Student: A cysteine, the first of an adjacent pair in a loop, sits in the middle of this site on an HMA domain-containing protein from Marchantiales. The design facing it is an 86-residue minibinder.

The target is: MARMTMHVLTRKASRSKSRLSPLSPKRIELKVPMCCEGCEENVRGELTLLEGVKEIDIDVTTQKVIVLSHYDVHLEPCVVLNAVKKVKHRAELWRN

The starting binder is: SPEMRAVTEKFAALYEEQKAASQAGKMDKREALRRMRELLEELKRIDPELGRQLTRQFDIMLDEGPPSPEKIAAVIRTMVKILRRQ

Structure prediction before any mutation:
């Protein structure tokens, strides 16, 4: 029962993906001051700890961090921002 | 472009010199920063947008507090990798 319950919860997340065709994953964009690849790795490390993160794209040159959430997860921009602020306190939500 | 290739190799040479100086505990940070800024100015004349992008990384490094020799070397290395992707 417990193993099937956990398996069912996992499948419910996956099944939403196939039934929710044309929905896009939620996209959260941040501006994060980063000077080197070490900074990028620290930021990525914090983001991988969050639940519901599907993909992380970090560009040191543009200072842009893009987090894509699974479409069935309620991942708030402030949660993502606060995670990054643990290592980069000047991080902010991307403008525009 | 030949100019972009030349400035890229100058950044790469600076990286190797400052990496070695850092490992030996003998980096002159003030001189290292001056040489970085000089190359960034040269880069801006060749490719203004890329020069501004790398100058932002330099400014971020300084804004985070006095950089260690290791941080300086790491930032130069990152700039070399970005330049070689061009």
């Amino acid at each position: 029962m417990a193993r099937m319950t956990m398996h069912v919860l996992t499948r419910k997340a996956s099944r939403s993906k196939s039934r929710l065709s044309p929905l896009s994953p939620k996209r959260i964009e941040l501006k994060v001051p980063m000077c080197c690849e070490g900074c990028e790795e620290n930021v990525r490390g914090e983001l991988t700890l969050l639940e519901g993160v599907k993909e992380i794209d970090i560009d040191v040159t543009t200072q842009k961090v893009i987090v894509l959430s699974h479409y069935d997860v309620h991942l708030e921009p402030c949660v993502v921002l606060n995670a990054v602020k643990k290592v980069k306190h000047r991080a902010e939500l991307w403008r525009n | 472009s030949p100019e972009m290739r030349a400035v890229t190799e100058k950044f790469a040479a600076l990286y190797e010199e400052q990496k070695a100086a850092s490992q030996a505990g003998k980096m002159d940070k003030r001189e290292a920063l001056r040489r970085m800024r000089e190359l960034l100015e040269e880069l801006k004349r060749i490719d203004p947008e890329l020069g501004r992008q790398l100058t932002r990384q330099f400014d971020i490094m300084l804004d985070e507090g006095p950089p260690s020799p290791e941080k300086i070397a790491a930032v130069i290395r990152t700039m070399v990798k970005i330049l070689r992707r061009q």

How do they meet?

Tutor: Binder helices 3 and 4 gather around that cysteine, the target's Cys35, and its neighbour Cys36, with salt bridges to the target's Glu37, Lys88 and Arg90. Every structure and outcome here comes from computation, not from an assay. Each mutant is built on the best design so far, the baseline, and compared with it.

Student: What does I60Y do?

Tutor: It is predicted to impair binding. The binder's Ile60, on helix 3, rests against the target's Pro33, Met34 and Cys35. With tyrosine there, the binder has no reliable placement, perhaps because the ring is too bulky for that stretch of loop.

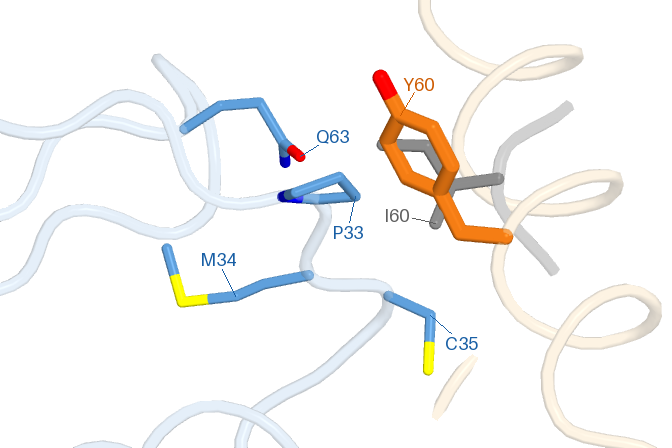
I60Y, with the old side chain in gray, the new in orange, and target residues Pro33, Met34, Cys35 and Gln63 in blue. The close-ups each come from a single predicted structure, whose polar contacts are dashed; the description keeps to bonds found in a majority of the models.

Student: And K71V with V75E?

Tutor: That mutant comes out far behind in the prediction. Lys71 and Val75 on binder helix 4 both touch the target's Cys35, and no convincing complex emerges once they are replaced. Burying a carboxylate beside cysteine is probably costly, though either swap could be responsible.

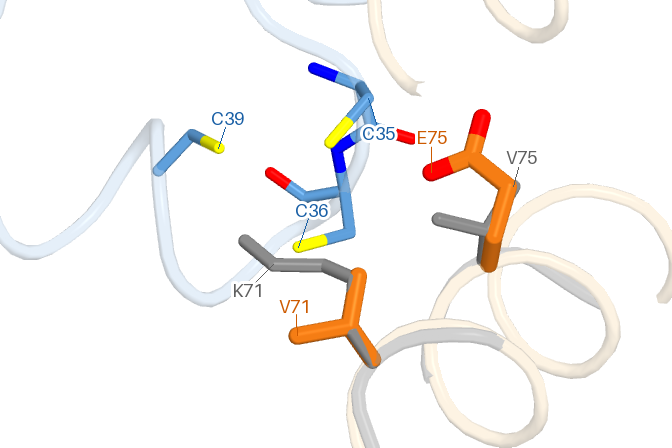
K71V and V75E laid onto the earlier pose, near target Cys35, Cys36 and Cys39.

Student: What about K81R?

Tutor: Predicted binding is essentially unchanged, so the baseline stays. Lys81 on helix 4 lies against the target's Glu37 and forms a salt bridge with it. Arginine keeps the bridge without the packing, which suggests that the charge matters more.

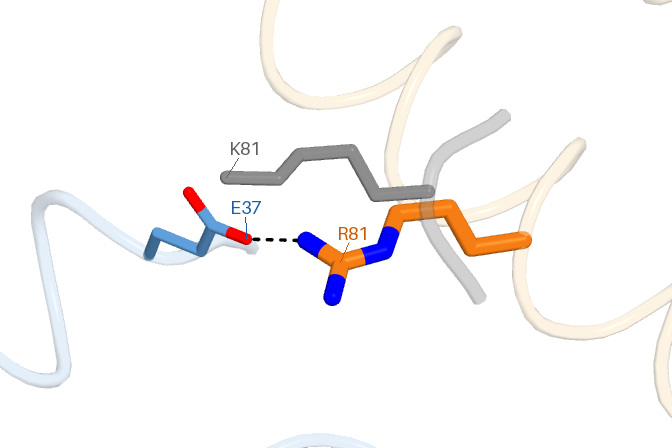
K81R beside target Glu37.

Student: How do Q53L and I60D fare together?

Tutor: They are expected to hurt badly. On helix 3, Gln53 normally touches the target's Thr61, while Ile60 covers target residues Pro33 to Cys35. The mutant cannot be placed with confidence. Aspartate seems a poor partner for that nonpolar patch, but its effect is not separated from the leucine's.

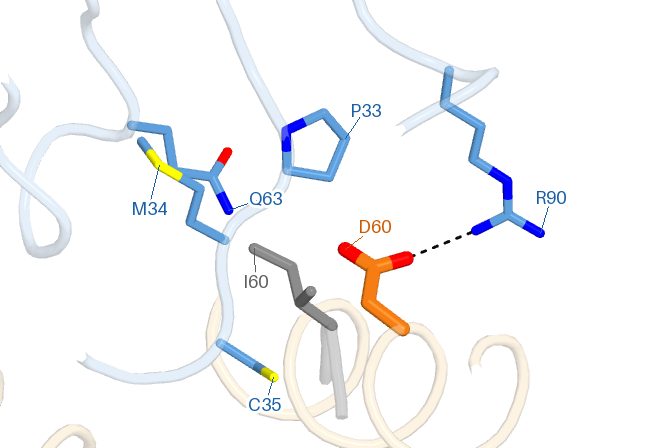
I60D with target Pro33, Met34, Cys35, Gln63 and Arg90.

Student: And K81E?

Tutor: This swap is predicted to destabilize the complex severely, leaving no dependable pose. The lysine that pairs with the target's Glu37 becomes an acid, so attraction presumably turns into repulsion. That fits with arginine being tolerated here.

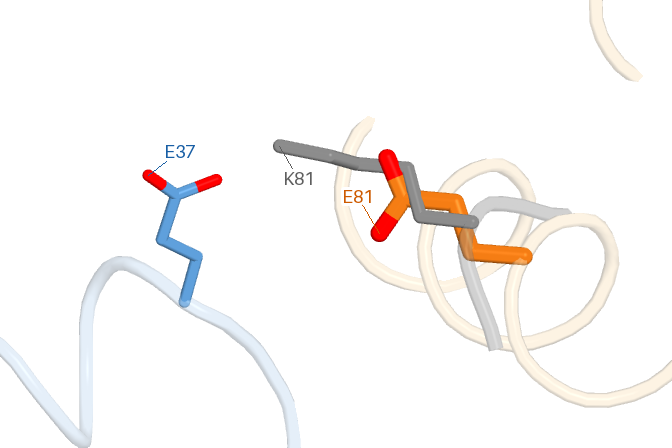
K81E next to target Glu37.

Student: What happens with E64W plus K81F?

Tutor: Expected affinity falls sharply. Glu64 on helix 3 pairs with the target's Lys88, as the binder's Lys81 does with Glu37. Neutral aromatic rings can form neither salt bridge, which may be why the binder's position becomes uncertain.

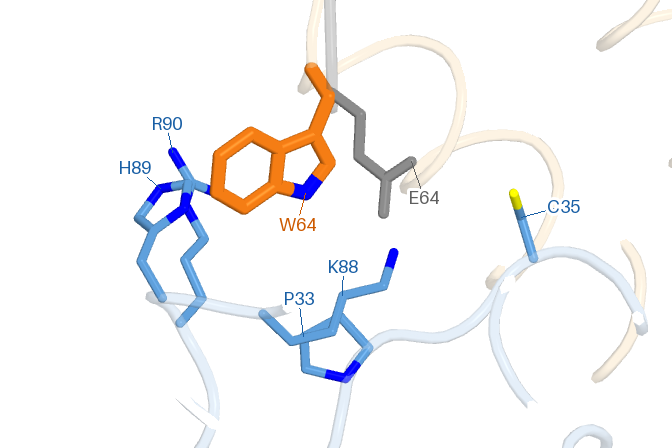
E64W laid onto the earlier pose, near target Pro33, Cys35, Lys88, His89 and Arg90.

Student: What about Q57M with A73V?

Tutor: The pair is predicted to improve binding greatly and becomes the baseline. Gln57 on helix 3 touches the target's Cys35 and Val60 and hydrogen-bonds to the Cys35 backbone. Methionine gives up that bond but keeps both neighbours, and its flexible, nonpolar chain plausibly suits them better. Position 73 on helix 4 has no lasting target contact before or after, although a contribution from valine cannot be excluded.

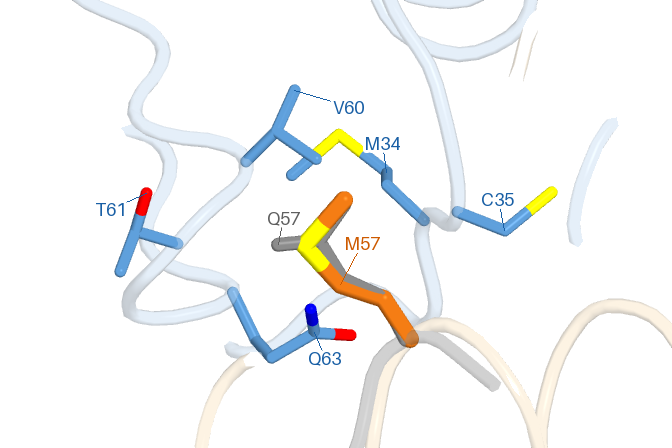
Q57M among target Met34, Cys35, Val60, Thr61 and Gln63.

Student: And A74M?

Tutor: It is expected to help, and it is carried forward. Both alanine and methionine at this helix 4 position touch the target's Cys36. The partner is the same, so the longer side chain may simply cover it more fully.

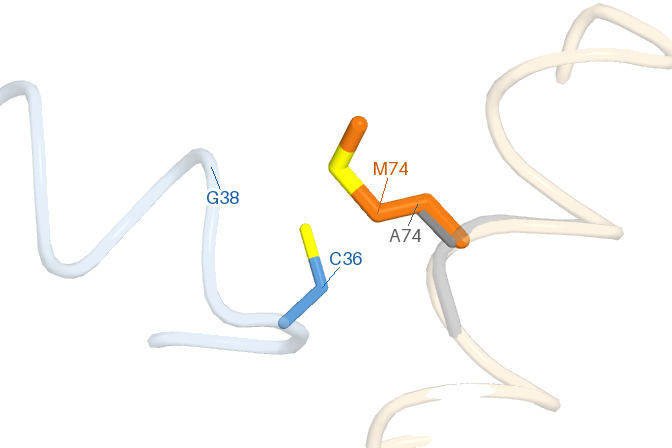
A74M beside target Cys36 and Gly38.

Student: How does Q53K with E64V turn out?

Tutor: It falls well behind in the prediction, with no trustworthy arrangement of the two chains. Lysine adds a charge where the binder meets the target's Thr61, and valine cannot form the salt bridge to the target's Lys88. Either could contribute.

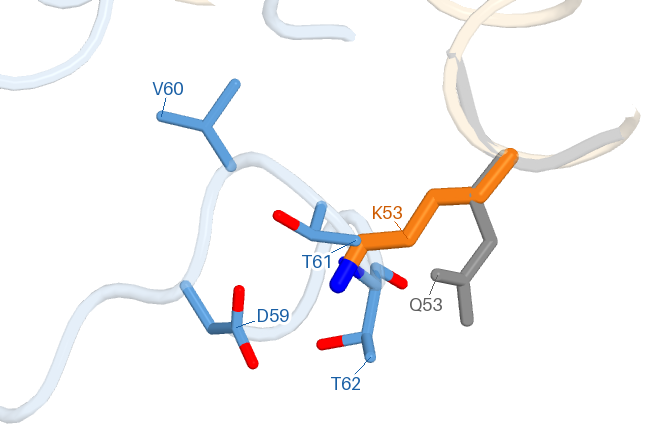
Q53K laid onto the earlier pose, near target Asp59, Val60, Thr61 and Thr62.

Student: And M61Y together with E64W?

Tutor: They are predicted to impair binding heavily. Met61 on helix 3 is another side chain against the target's Cys35. Two large rings might crowd that loop while the charge pairing with the target's Lys88 disappears, but the mutant's pose is too uncertain to show this.

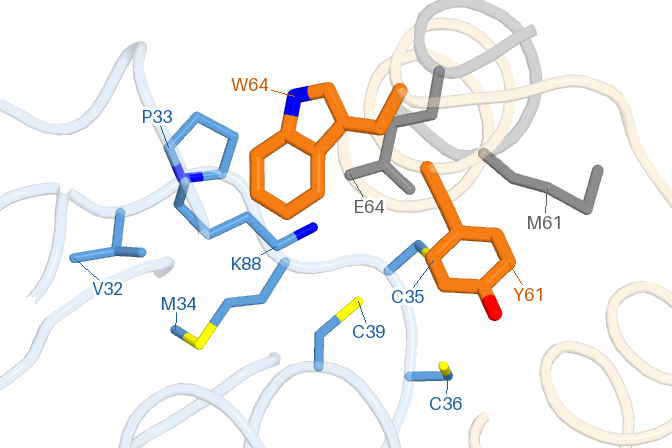
M61Y and E64W laid onto the earlier pose, with target residues including Pro33, Met34, Cys35 and Lys88.

Student: What do I60V and R77E do?

Tutor: They are expected to reduce affinity substantially. Val60 still reaches the target's Pro33, Met34 and Cys35. On helix 4, however, Arg77 has a salt bridge to the target's Glu37, whereas its replacement holds no steady contact. The charge reversal is a plausible cause, though the smaller valine may cost something too.

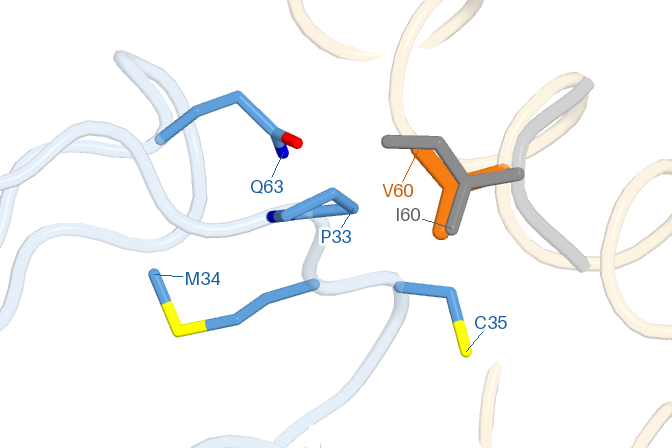
I60V with target Pro33, Met34, Cys35 and Gln63.

Student: What about A20R?

Tutor: It comes out about level in the prediction, and the baseline is unchanged. Position 20 lies on binder helix 1, where neither alanine nor arginine makes a persistent contact with the target.

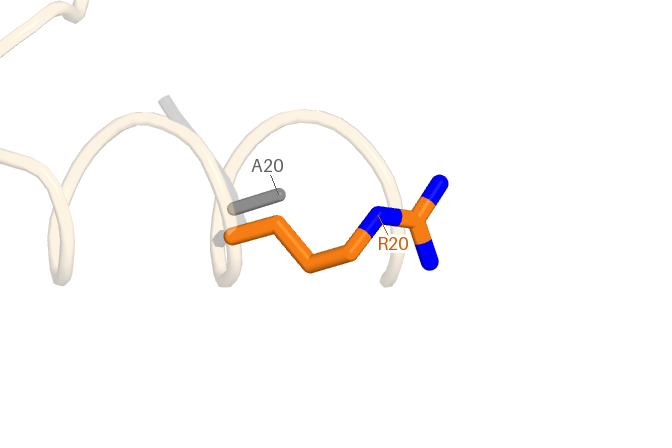
A20R, with no target residue close enough to draw.

Student: And V7L combined with A20R?

Tutor: This mutant comes out ahead in the prediction, so both swaps join the baseline. Since A20R alone changes little, the gain seems to need Leu7, by itself or with the arginine. Both sit on helix 1 without steady target contacts, so the contacts do not explain the result.

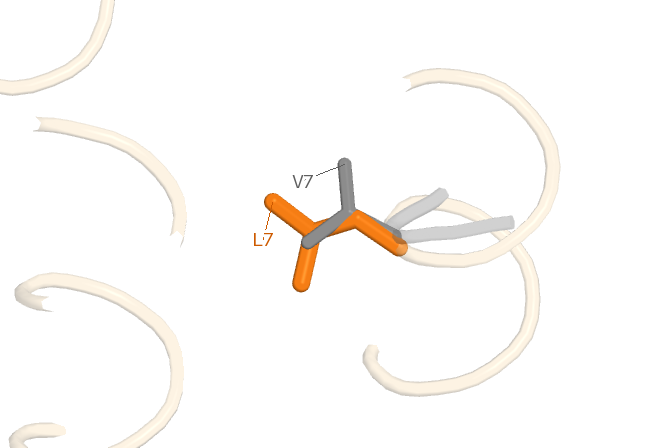
V7L, with no target residue near enough to show.

Student: How about E64Y with V75E?

Tutor: A large destabilization of the complex is predicted. Tyr64 trades the salt bridge to the target's Lys88 for a hydrogen bond, bonds to the Pro33 backbone as well, and touches Cys35. Val75 in this baseline meets both target cysteines, while Glu75 keeps only Cys35. The binder's Thr78 also gains packing against the target's Glu37. The new contacts apparently fail to offset a lost charge pair, an acid beside the cysteines, or both.

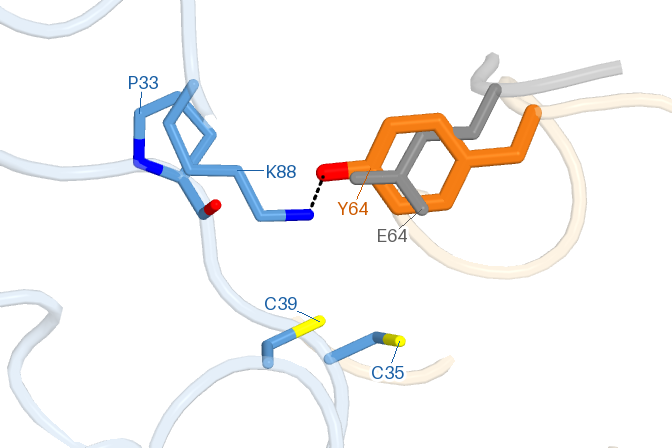
E64Y near target Pro33, Cys35, Cys39 and Lys88.

Student: And M57H with R77H?

Tutor: They are expected to hurt considerably. His57 hydrogen-bonds to the target backbone at Met34 and Cys35 and still touches Val60, but no longer packs against Cys35. His77 loses the bridge to the target's Glu37. Elsewhere, the binder's Gln53 and Arg56 let go of the target's Thr61 and Gln63, and Thr78 loses its bond to the Glu37 backbone. New contacts from binder Asp63 to target Arg90 and from binder Ile82 to target Thr61 do not seem to compensate.

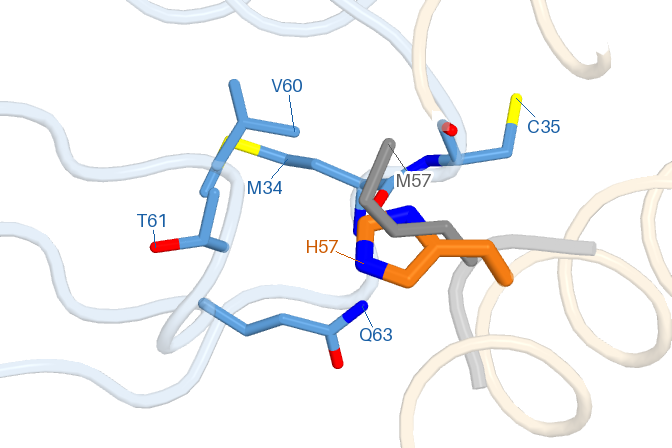
M57H among target Met34, Cys35, Val60, Thr61 and Gln63.

Student: What comes of Q53N plus K71E?

Tutor: Predicted affinity drops. Asn53 preserves the contact with the target's Thr61, but Glu71 loses lysine's contact with the target's Cys35. Lysine's long hydrocarbon stem may offer packing that glutamate cannot, although neither swap appears alone.

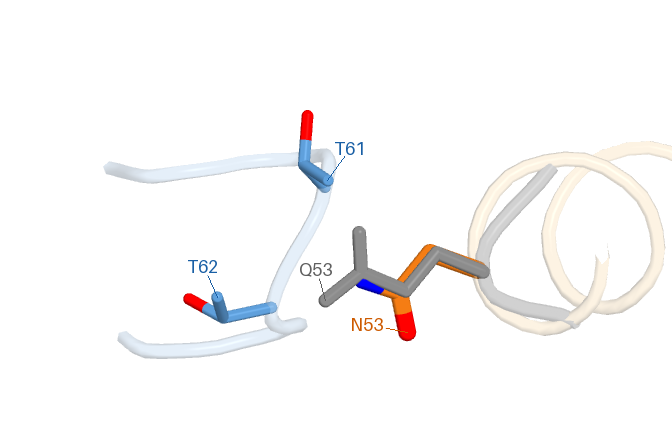
Q53N beside target Thr61 and Thr62.

Student: And E64F by itself?

Tutor: It is predicted to impair binding markedly. The salt bridge to the target's Lys88 is gone, and phenylalanine only grazes that residue and Pro33. The binder's Lys71 and Thr78 pick up packing against the target's Cys36 and Glu37, respectively, without rescuing the result. As a lone swap, this is the clearest sign that Glu64 matters, probably through its charge.

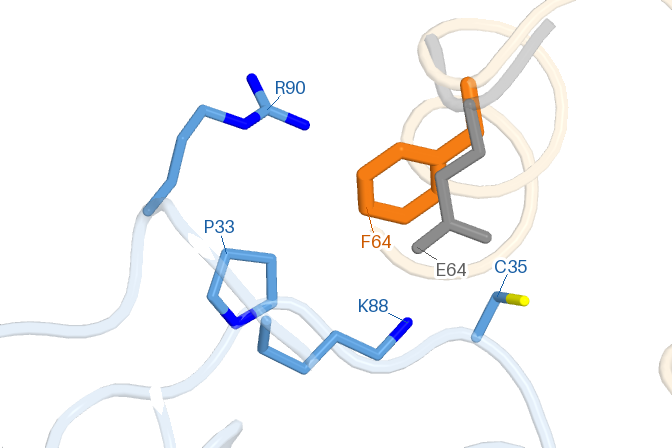
E64F with target Pro33, Cys35, Lys88 and Arg90.

Student: What about R56K with T78I?

Tutor: That mutant lands far behind in the prediction, and in a different pose. In the baseline, Arg56 on helix 3 leans on the target's Gln63, while Thr78 on helix 4 touches Cys36 and hydrogen-bonds to the Glu37 backbone. Now Lys56 bonds to the target backbone at Thr48 and Leu50, and Ile78 meets the target's Glu41 and Asn42. Losing threonine's hydroxyl may help dislodge the binder, but the two effects cannot be separated.

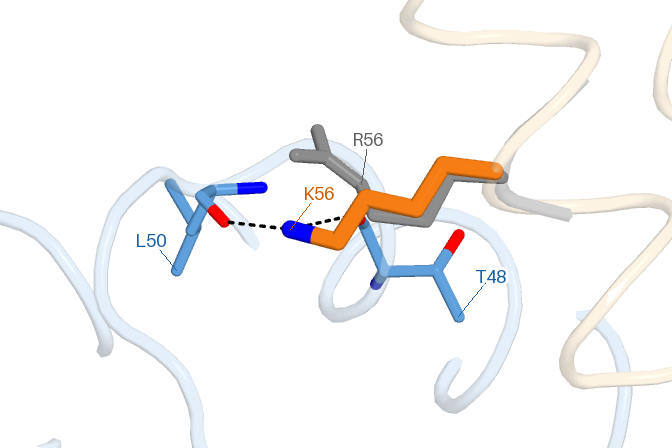
R56K near target Thr48 and Leu50, with the old binder laid onto the new pose.

Student: And T78Y?

Tutor: It is expected to reduce affinity greatly. Tyrosine touches the target's Cys36, Glu37 and Val60 but loses the backbone hydrogen bond. The binder's Lys81 also stops packing against Glu37, while its Asp63 gains a bridge to the target's Arg90. Threonine's hydroxyl presumably sits at a suitable distance for that bond, whereas tyrosine's lies too far out.

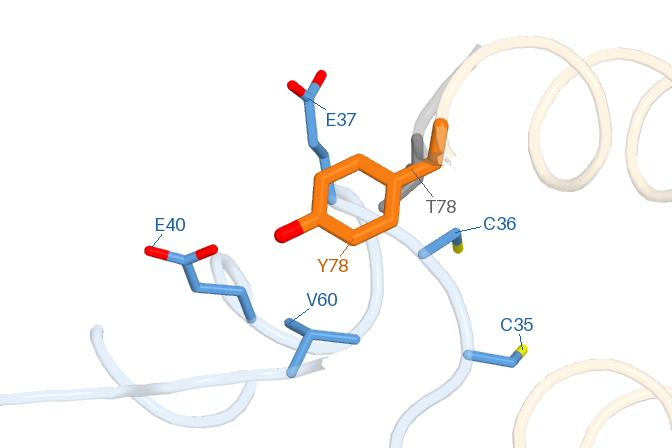
T78Y among target Cys35, Cys36, Glu37, Glu40 and Val60.

Student: Which design is best overall?

Tutor: The one carrying V7L, A20R, Q57M, A73V and A74M, which is predicted to bind far better than the start and has a confidently modelled interface.

Its sequence is: SPEMRALTEKFAALYEEQKRASQAGKMDKREALRRMRELLEELKRIDPELGRQLTRMFDIMLDEGPPSPEKIVMVIRTMVKILRRQ

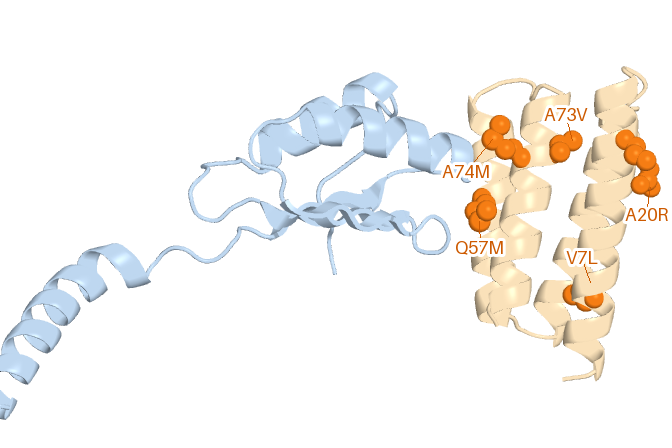
The whole final complex, with the target in pale blue, the binder in pale orange and the side chains that differ from the start as orange spheres.

Student: So what does this target want from a binder?

Tutor: The predictions favor a largely nonpolar cradle for the target's Cys35 and Cys36, built from the binder's Met57, Ile60, Met61, Met74 and Val75, with Lys71 alongside. Around it they favor complementary charges: an acid at binder position 64 for the target's Lys88, and basic side chains at 77 and 81 for its Glu37, with either lysine or arginine serving at 81. At binder position 78 they favor a small threonine that can bond to the Glu37 backbone.

They disfavor tyrosine at 60 or 78, an aromatic ring in place of the acid at 64, and a negative charge at 81. Acids at binder positions 60, 71, 75 and 77 also look best avoided, though that evidence comes only from paired swaps.